# Designing a nanobody against a phage-related protein from Eubacteriales

The target, a phage-related protein from Eubacteriales: MYKVSYTGICCNDLGLYVSQRPDLPAAQRKYETIEIPGRDGKLYRDRKTYDDVEVSVSFGFLARNKDCWGDVWKNARMWLNGKSDKELYMSDMQDCYLKVKNVQIGTGARTAYILGSFDVTFVCEPFWYLYDGKKGIEIQPEGIQIINPGHTAKPVYEIAGEGLCEIVVNGKTVTANVGQNLTIDTDLQLAYRSGTVENTRISGSYDDLWLTEGETTISHSGGLKVVVIPRWRYL

The starting nanobody: QVQLVESGGGLVQAGDSLRLSCAASGRTDSIRAMGWFRQAPGKERERVASINFPFGDEDYADSVKGRFTISRDNAKRTLYLQMNTLKPEDTAVYYCAATQGSTLDYWGQGTQVTVSS

Folding the sequences together gives this model.
Amino acid sequence: MYKVSYTGICCNDLGLYVSQRPDLPAAQRKYETIEIPGRDGKLYRDRKTYDDVEVSVSFGFLARNKDCWGDVWKNARMWLNGKSDKELYMSDMQDCYLKVKNVQIGTGARTAYILGSFDVTFVCEPFWYLYDGKKGIEIQPEGIQIINPGHTAKPVYEIAGEGLCEIVVNGKTVTANVGQNLTIDTDLQLAYRSGTVENTRISGSYDDLWLTEGETTISHSGGLKVVVIPRWRYL
Amino acid sequence: QVQLVESGGGLVQAGDSLRLSCAASGRTDSIRAMGWFRQAPGKERERVASINFPFGDEDYADSVKGRFTISRDNAKRTLYLQMNTLKPEDTAVYYCAATQGSTLDYWGQGTQVTVSS
């Protein structure tokens, strides 16, 4: 049976089945188009960014009785309106997931007395994120070499301890002034502790902390515990 | 890092039931799958049952199908193995294992289950 998991809940746990296997999206590079008088067609300027992707999923359900139909429909909507852990997993791509930005819930159709159906569109970031990218890697001061098999990753750094920490990635240094702990989200360009933004504690560019394709060397000045959560991804 | 601690082992008679628990701690939100393994003296370690976390798909060794049930409590970060209709050949050290990726990264210390005839 084909399954979809979103926000840590599998559709089957809510009495929903996937009525048709969803089409798997492919990211498209953004281009600007330029029309030149007297030339056939348009020129394309590579923006080096990617558009969001959509995944359309058709759900069905069989309620226990006619009085339970509304409860199944209500519980489905509560699930799809969840605000945390917006990760979409699909049965034919078990090693990876999509990050969901928006969920568009179609009209609930009562196709028979106890039968229901509805369509959902998940608007997602264009990258497939690897499950293995959730694994934290503790970095020793002498450092390690990591192989990034996919697209440039924008990791999270978790630092514990007190004082200055110099993080060096491929020879580029970013300095953090850590008090007890600090989390650096290089995608959001945020440094924070316990939900409080602490961006003034960072000196350097967040881009210098990214994990480029292929070989990446990571080290730090020592005295603090540094963990990297790579967020491996591919197009 | 993930740490796994098994409990619930013991000495029982054939036909009895026993429930094993595995408490997970640390970075447990990234666990992709967990499972139970067992090793009898002089034998190789064998998979007993497993469960994946995105979909809750269960898989069982043929020798335990219909007798053992794997389950999880996501709130408590705990894995269970309900063992019914125990046989002397089920005697082994039972291990909990977990993966955050494509390999089994974490193992518990094991809990002894002994089934007397």

Residues are numbered sequentially along each chain, not by an antibody scheme. All structures and outcomes here are computed predictions, and real binding may differ.

The site spans target strands (including S5, Y89 and E158), loops (K3, Q94, D95, K135) and a helical stretch (Y131, D132, K134). At the start, the nanobody's first binding loop, CDR1, reaches target D95, Y131 and E158. CDR2 lies against target residues 3–5 and 89–91, and CDR3 meets target K135.

## Trial 1: R27K and F55Y

What do two conservative replacements, R27K in CDR1 and F55Y in CDR2, do? Predicted binding is much weaker, so the starting design remains the running best.

Binder R27 normally forms a salt bridge with target E158, while F55 nestles among target residues including K3, Y89, M90 and Q94. Lysine has less reach and tyrosine adds a hydroxyl, but the variant cannot be placed reliably, so the cause stays open.

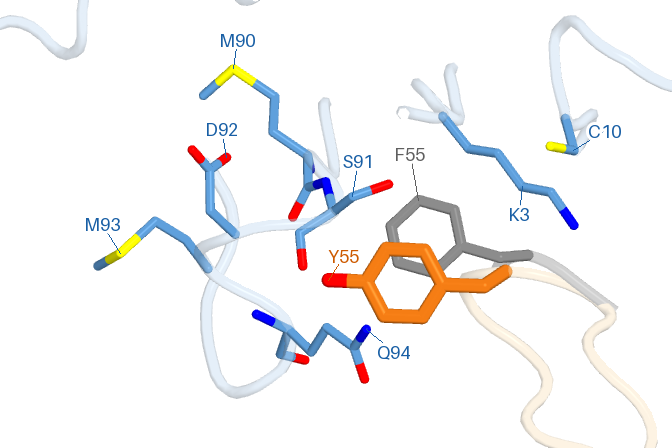
F55Y overlaid on the earlier pose, with the old side chain gray, the new one orange and target residues, including K3, M90 and Q94, blue. Only one of the repeated predictions is pictured each time, with dashes for its possible hydrogen bonds; the text goes by what most predictions agree on, which may be fewer bonds.

## Trial 2: N52D and P54V

How does CDR2 respond to N52D with P54V? The calculation favors the pair, which becomes the running best.

Binder N52 only grazes target Q94, and D52 has no lasting partner. V54 keeps proline's backbone hydrogen bond to target S5 and its contact with Y89, though not Y131. Binder F55 gains a backbone hydrogen bond to target K3, while binder R32 loses its salt bridge to target D95. Removing the proline ring may let the backbone settle differently.

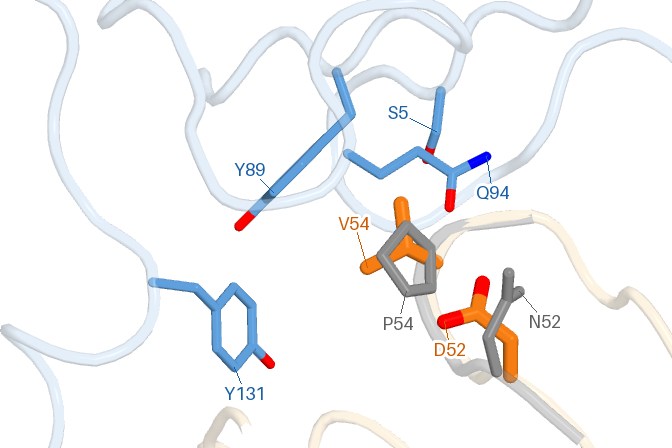
P54V and N52D beside target S5, Y89, Q94 and Y131.

## Trial 3: T99G, G101R and S102G

What follows from T99G, G101R and S102G in CDR3? Predicted binding is stronger, and all three are carried forward.

Binder G101 and S102 merely skim target D132, whereas the new R101 lies against target Q94 and forms a salt bridge with D95. That charge pairing plausibly helps. The new glycines make no stable contact, though they may help the loop bend.

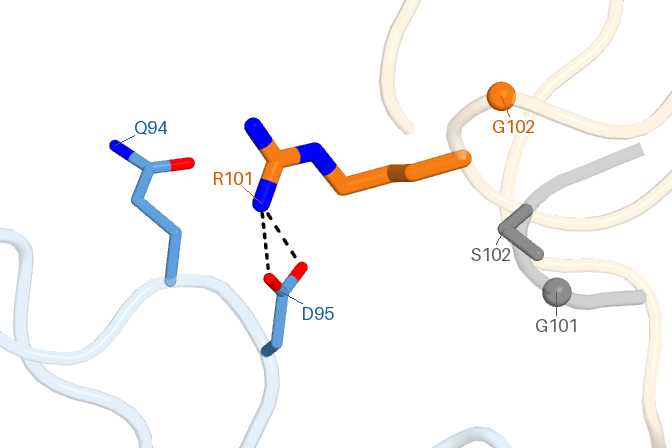
G101R and S102G near target Q94 and D95, with the old binder overlaid on the new pose.

## Trial 4: T103R and L104V

And further along CDR3, with T103R and L104V? This design is expected to be a stronger binder and becomes the running best.

Neither original residue engages the target, nor does V104. R103, however, forms a salt bridge with target D132. This seems to outweigh its closeness to the positive target K135 and the loss of binder V54's hydrogen bond to target S5, although the two replacements are not tested separately.

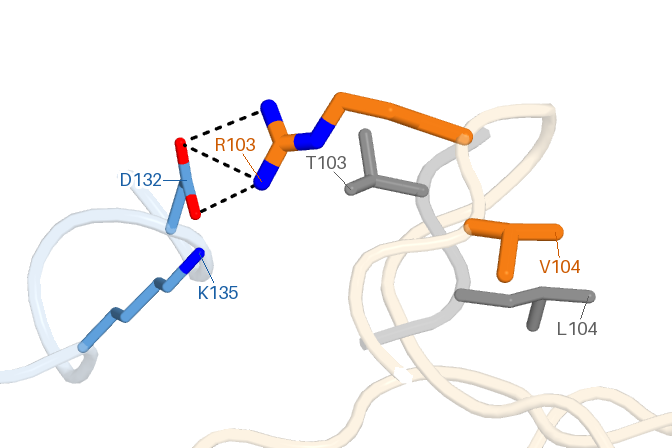
T103R and L104V with target D132 and K135.

## Trial 5: R101F and R103N

What if both CDR3 arginines turn neutral, through R101F and R103N? Predicted binding is reduced, and the running best stands.

F101 rests against target D95 and Y131, while N103 finds no partner. The salt bridges to target D95 and D132 disappear, and aromatic contact apparently does not make up for them.

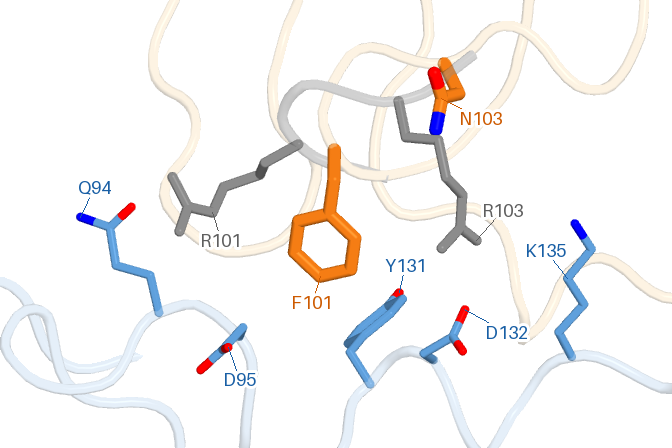
R101F and R103N among target Q94, D95, Y131, D132 and K135.

## Trial 6: R32K, R103A and D105N

How does R32K in CDR1 fare alongside R103A and D105N in CDR3? The calculation strongly disfavors the set, which is dropped.

In the running best, binder R32 leans on target Y131 and hydrogen-bonds to both the backbone and side chain of target Q94. K32 loses the side-chain bond but gains a salt bridge to target D95. Meanwhile, A103 and N105 give up the bridges to target D132 and K135. Any of these losses could contribute.

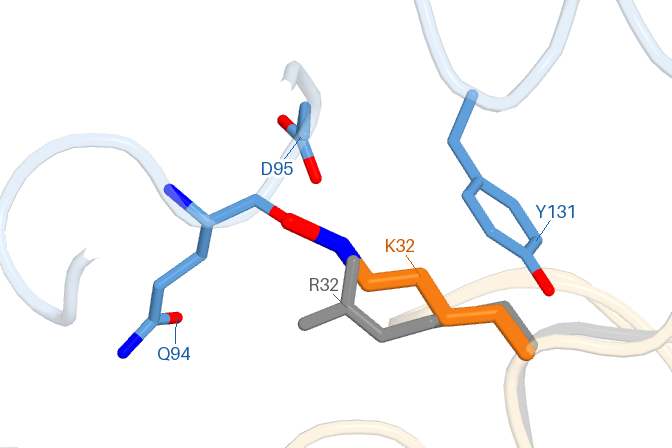
R32K beside target Q94, D95 and Y131.

## Trial 7: D57Q and R103N

What happens when amides replace charges, with D57Q in CDR2 and R103N in CDR3? By the model, the variant is less likely to bind, so neither is kept.

Binder D57 pairs with target K3, and binder R103 with target D132, but neither amide holds a contact. Polarity alone seems a poor substitute for complementary charge at one or both positions.

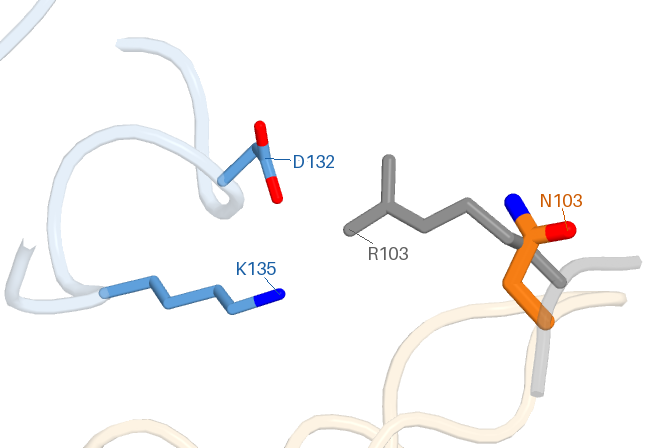
R103N near target D132 and K135.

## Trial 8: D29T and R101D

Where do D29T in CDR1 and the charge reversal R101D in CDR3 lead? They lead to weaker predicted binding, and the running best is retained.

Binder D29 hardly meets the target, while T29 adds a backbone hydrogen bond to target Y131. D101, though, puts a negative charge beside target D95, where arginine made a salt bridge. Exchanging attraction for repulsion probably costs more than the new bond returns.

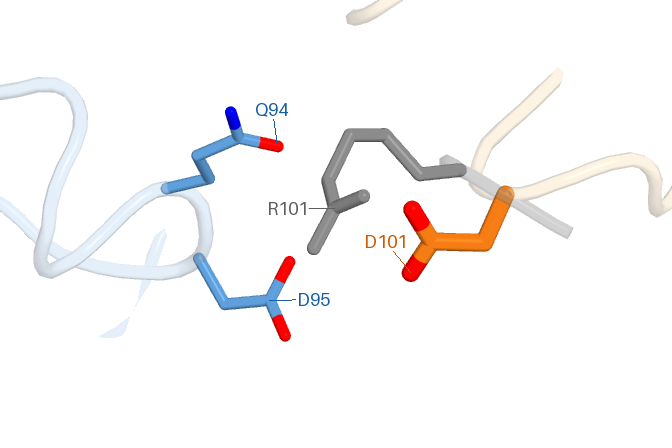
R101D beside target Q94 and D95.

## Trial 9: S30W, R32L and R103L

What about hydrophobic side chains, with S30W and R32L in CDR1 and R103L in CDR3? Predicted binding is greatly reduced, and none is adopted.

For all its bulk, W30 touches the same target residues as serine, K134 and K135. L32 still meets target Y131 but cannot supply arginine's hydrogen bonds to Q94, and L103 loses the bridge to target D132. The missing polar contacts are a likely cause.

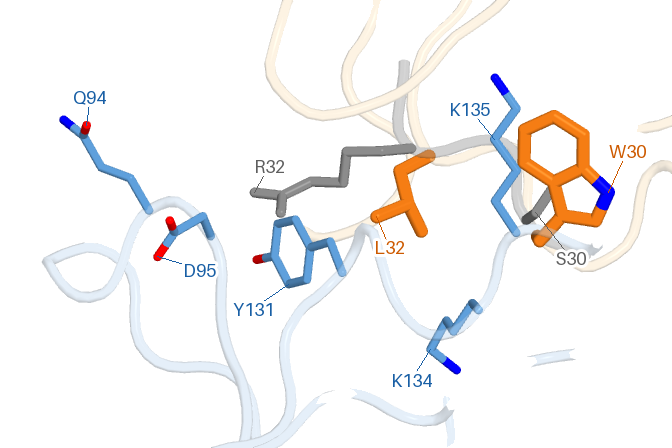
S30W and R32L with target Q94, D95, Y131, K134 and K135.

## Trial 10: R32L and D105E

How does R32L behave when its companion is D105E in CDR3? The result is expected to be a much weaker binder and is set aside.

E105 preserves aspartate's salt bridge with target K135. L32 again lacks the hydrogen bonds to target Q94, and binder R101 loses its bridge to target D95. Suspicion therefore falls mainly on position 32, though the longer glutamate could also shift CDR3.

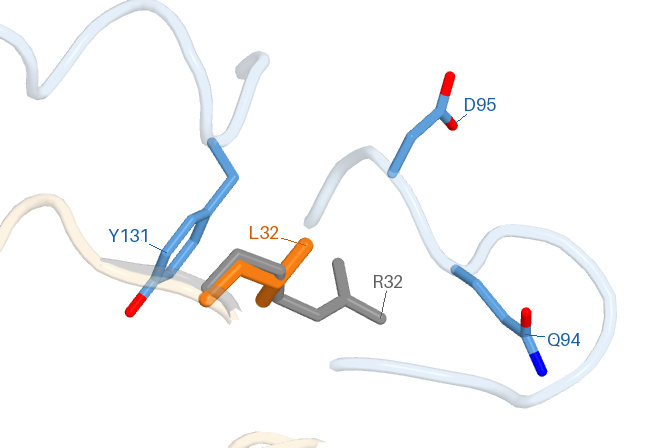
R32L near target Q94, D95 and Y131.

## Trial 11: R27V and F55W

What comes of a smaller CDR1 residue, R27V, with a larger CDR2 ring, F55W? The model makes binding far less likely, so R27 and F55 stay.

W55 keeps most of phenylalanine's neighbors and hydrogen-bonds to target Q94, but lacks the backbone bond to target K3. V27 loses the salt bridge with target E158. As in trial 1, both positions change together, so either could be responsible.

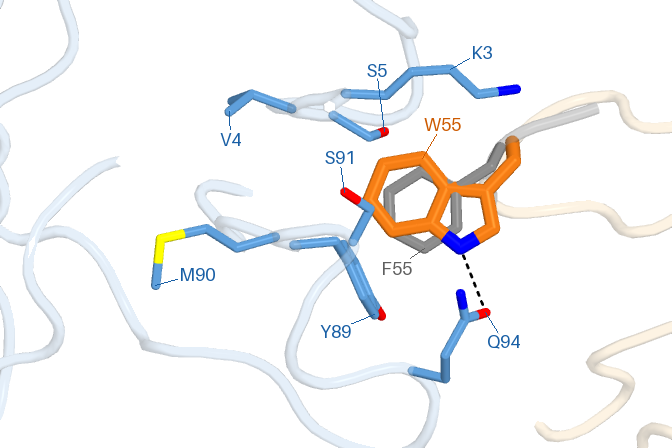
F55W among target K3, V4, S5, Y89, M90, S91 and Q94.

## Trial 12: S30N and R32K

What if CDR1 changes while keeping its charge, through S30N and R32K? Predicted binding is much weaker, and the pair is discarded.

N30 touches target K134 and K135 just as serine does. K32 holds the backbone of target Q94 but not its side chain, and binder R101's bridge to target D95 disappears. This suggests that arginine's branched, hydrogen-bonding tip matters at position 32 beyond its charge.

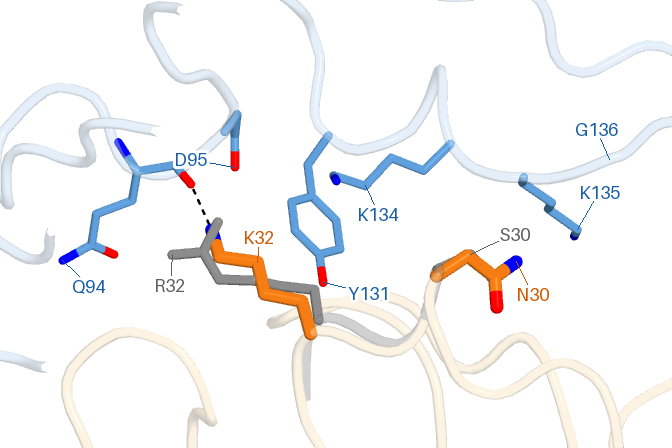
R32K and S30N with target residues including Q94, Y131, K134 and K135.

## Trial 13: R32V and R103H

How do R32V in CDR1 and R103H in CDR3 compare with the running best? They are heavily disfavored by the calculation, and both arginines remain.

V32 retains contact with target Y131 without bonding to Q94. H103, shorter and usually neutral, does not pair with target D132, and binder R101 again loses target D95. Touching target Y131 appears insufficient at position 32, since every replacement there manages it.

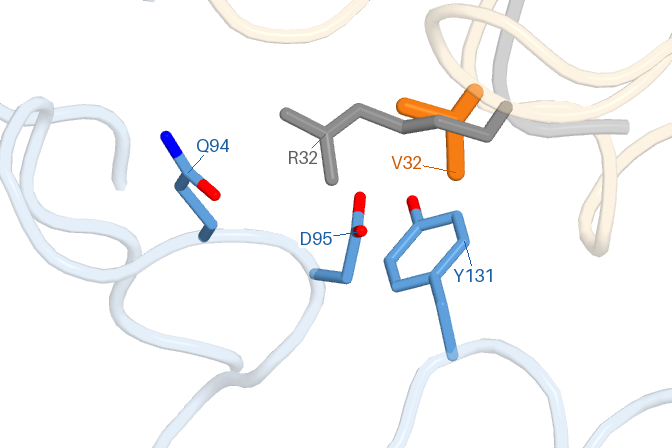
R32V alongside target Q94, D95 and Y131.

## Trial 14: S30G, E58T and Q100G

What does trimming a side chain in each loop do, with S30G, E58T and Q100G? Predicted binding is improved, giving a new running best.

Binder S30 rests against target K134 and K135, and binder Q100 against target D132, whereas the glycines only brush them. Position 58 has no lasting contact either way. Elsewhere, binder V54 regains its backbone bond to target S5, and binder D105 no longer sits close to the like-charged target D132. The loops may settle more comfortably, but contacts at the replaced positions do not explain the gain.

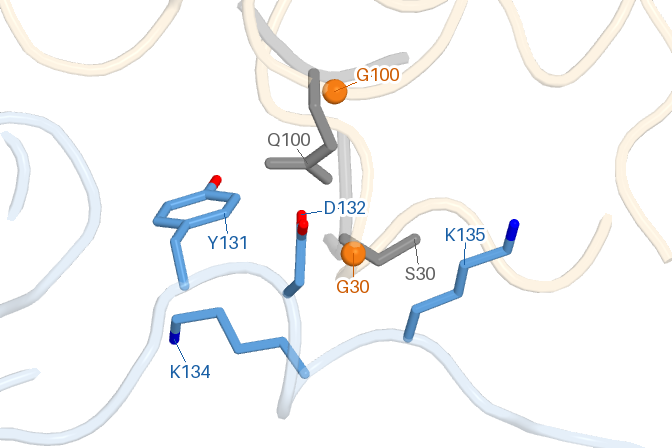
S30G and Q100G near target Y131, D132, K134 and K135.

## The final design

The best design overall comes from trial 14, with predicted binding much stronger than at the start and a confidently modelled interface. It carries S30G, N52D, P54V, E58T, T99G, Q100G, G101R, S102G, T103R and L104V.

Its sequence: QVQLVESGGGLVQAGDSLRLSCAASGRTDGIRAMGWFRQAPGKERERVASIDFVFGDTDYADSVKGRFTISRDNAKRTLYLQMNTLKPEDTAVYYCAAGGRGRVDYWGQGTQVTVSS

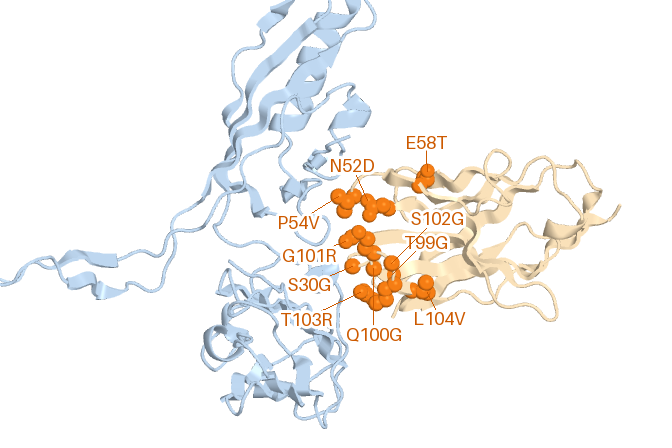
The whole final complex, with the target pale blue, the binder pale orange and side chains that differ from the start as orange spheres.

## What this target wants

The predictions favor arginine at binder position 32, hydrogen-bonding to target Q94 while resting on Y131. In CDR2, they favor a compact hydrophobic V54 and the plain aromatic ring of F55, both against target Y89, with backbone bonds to target S5 and K3.

Around these, they favor complementary charges: binder R27, D57, R101, R103 and D105 pair with target E158, K3, D95, D132 and K135, respectively. Glycine suffices at binder positions 30, 99, 100 and 102.

The calculation disfavors designs that neutralize or reverse those charges. Its largest penalties come whenever R32 is replaced, even by lysine, or R27 and F55 are changed together. Because every trial combines replacements, these patterns are firmer than the verdict on any single residue.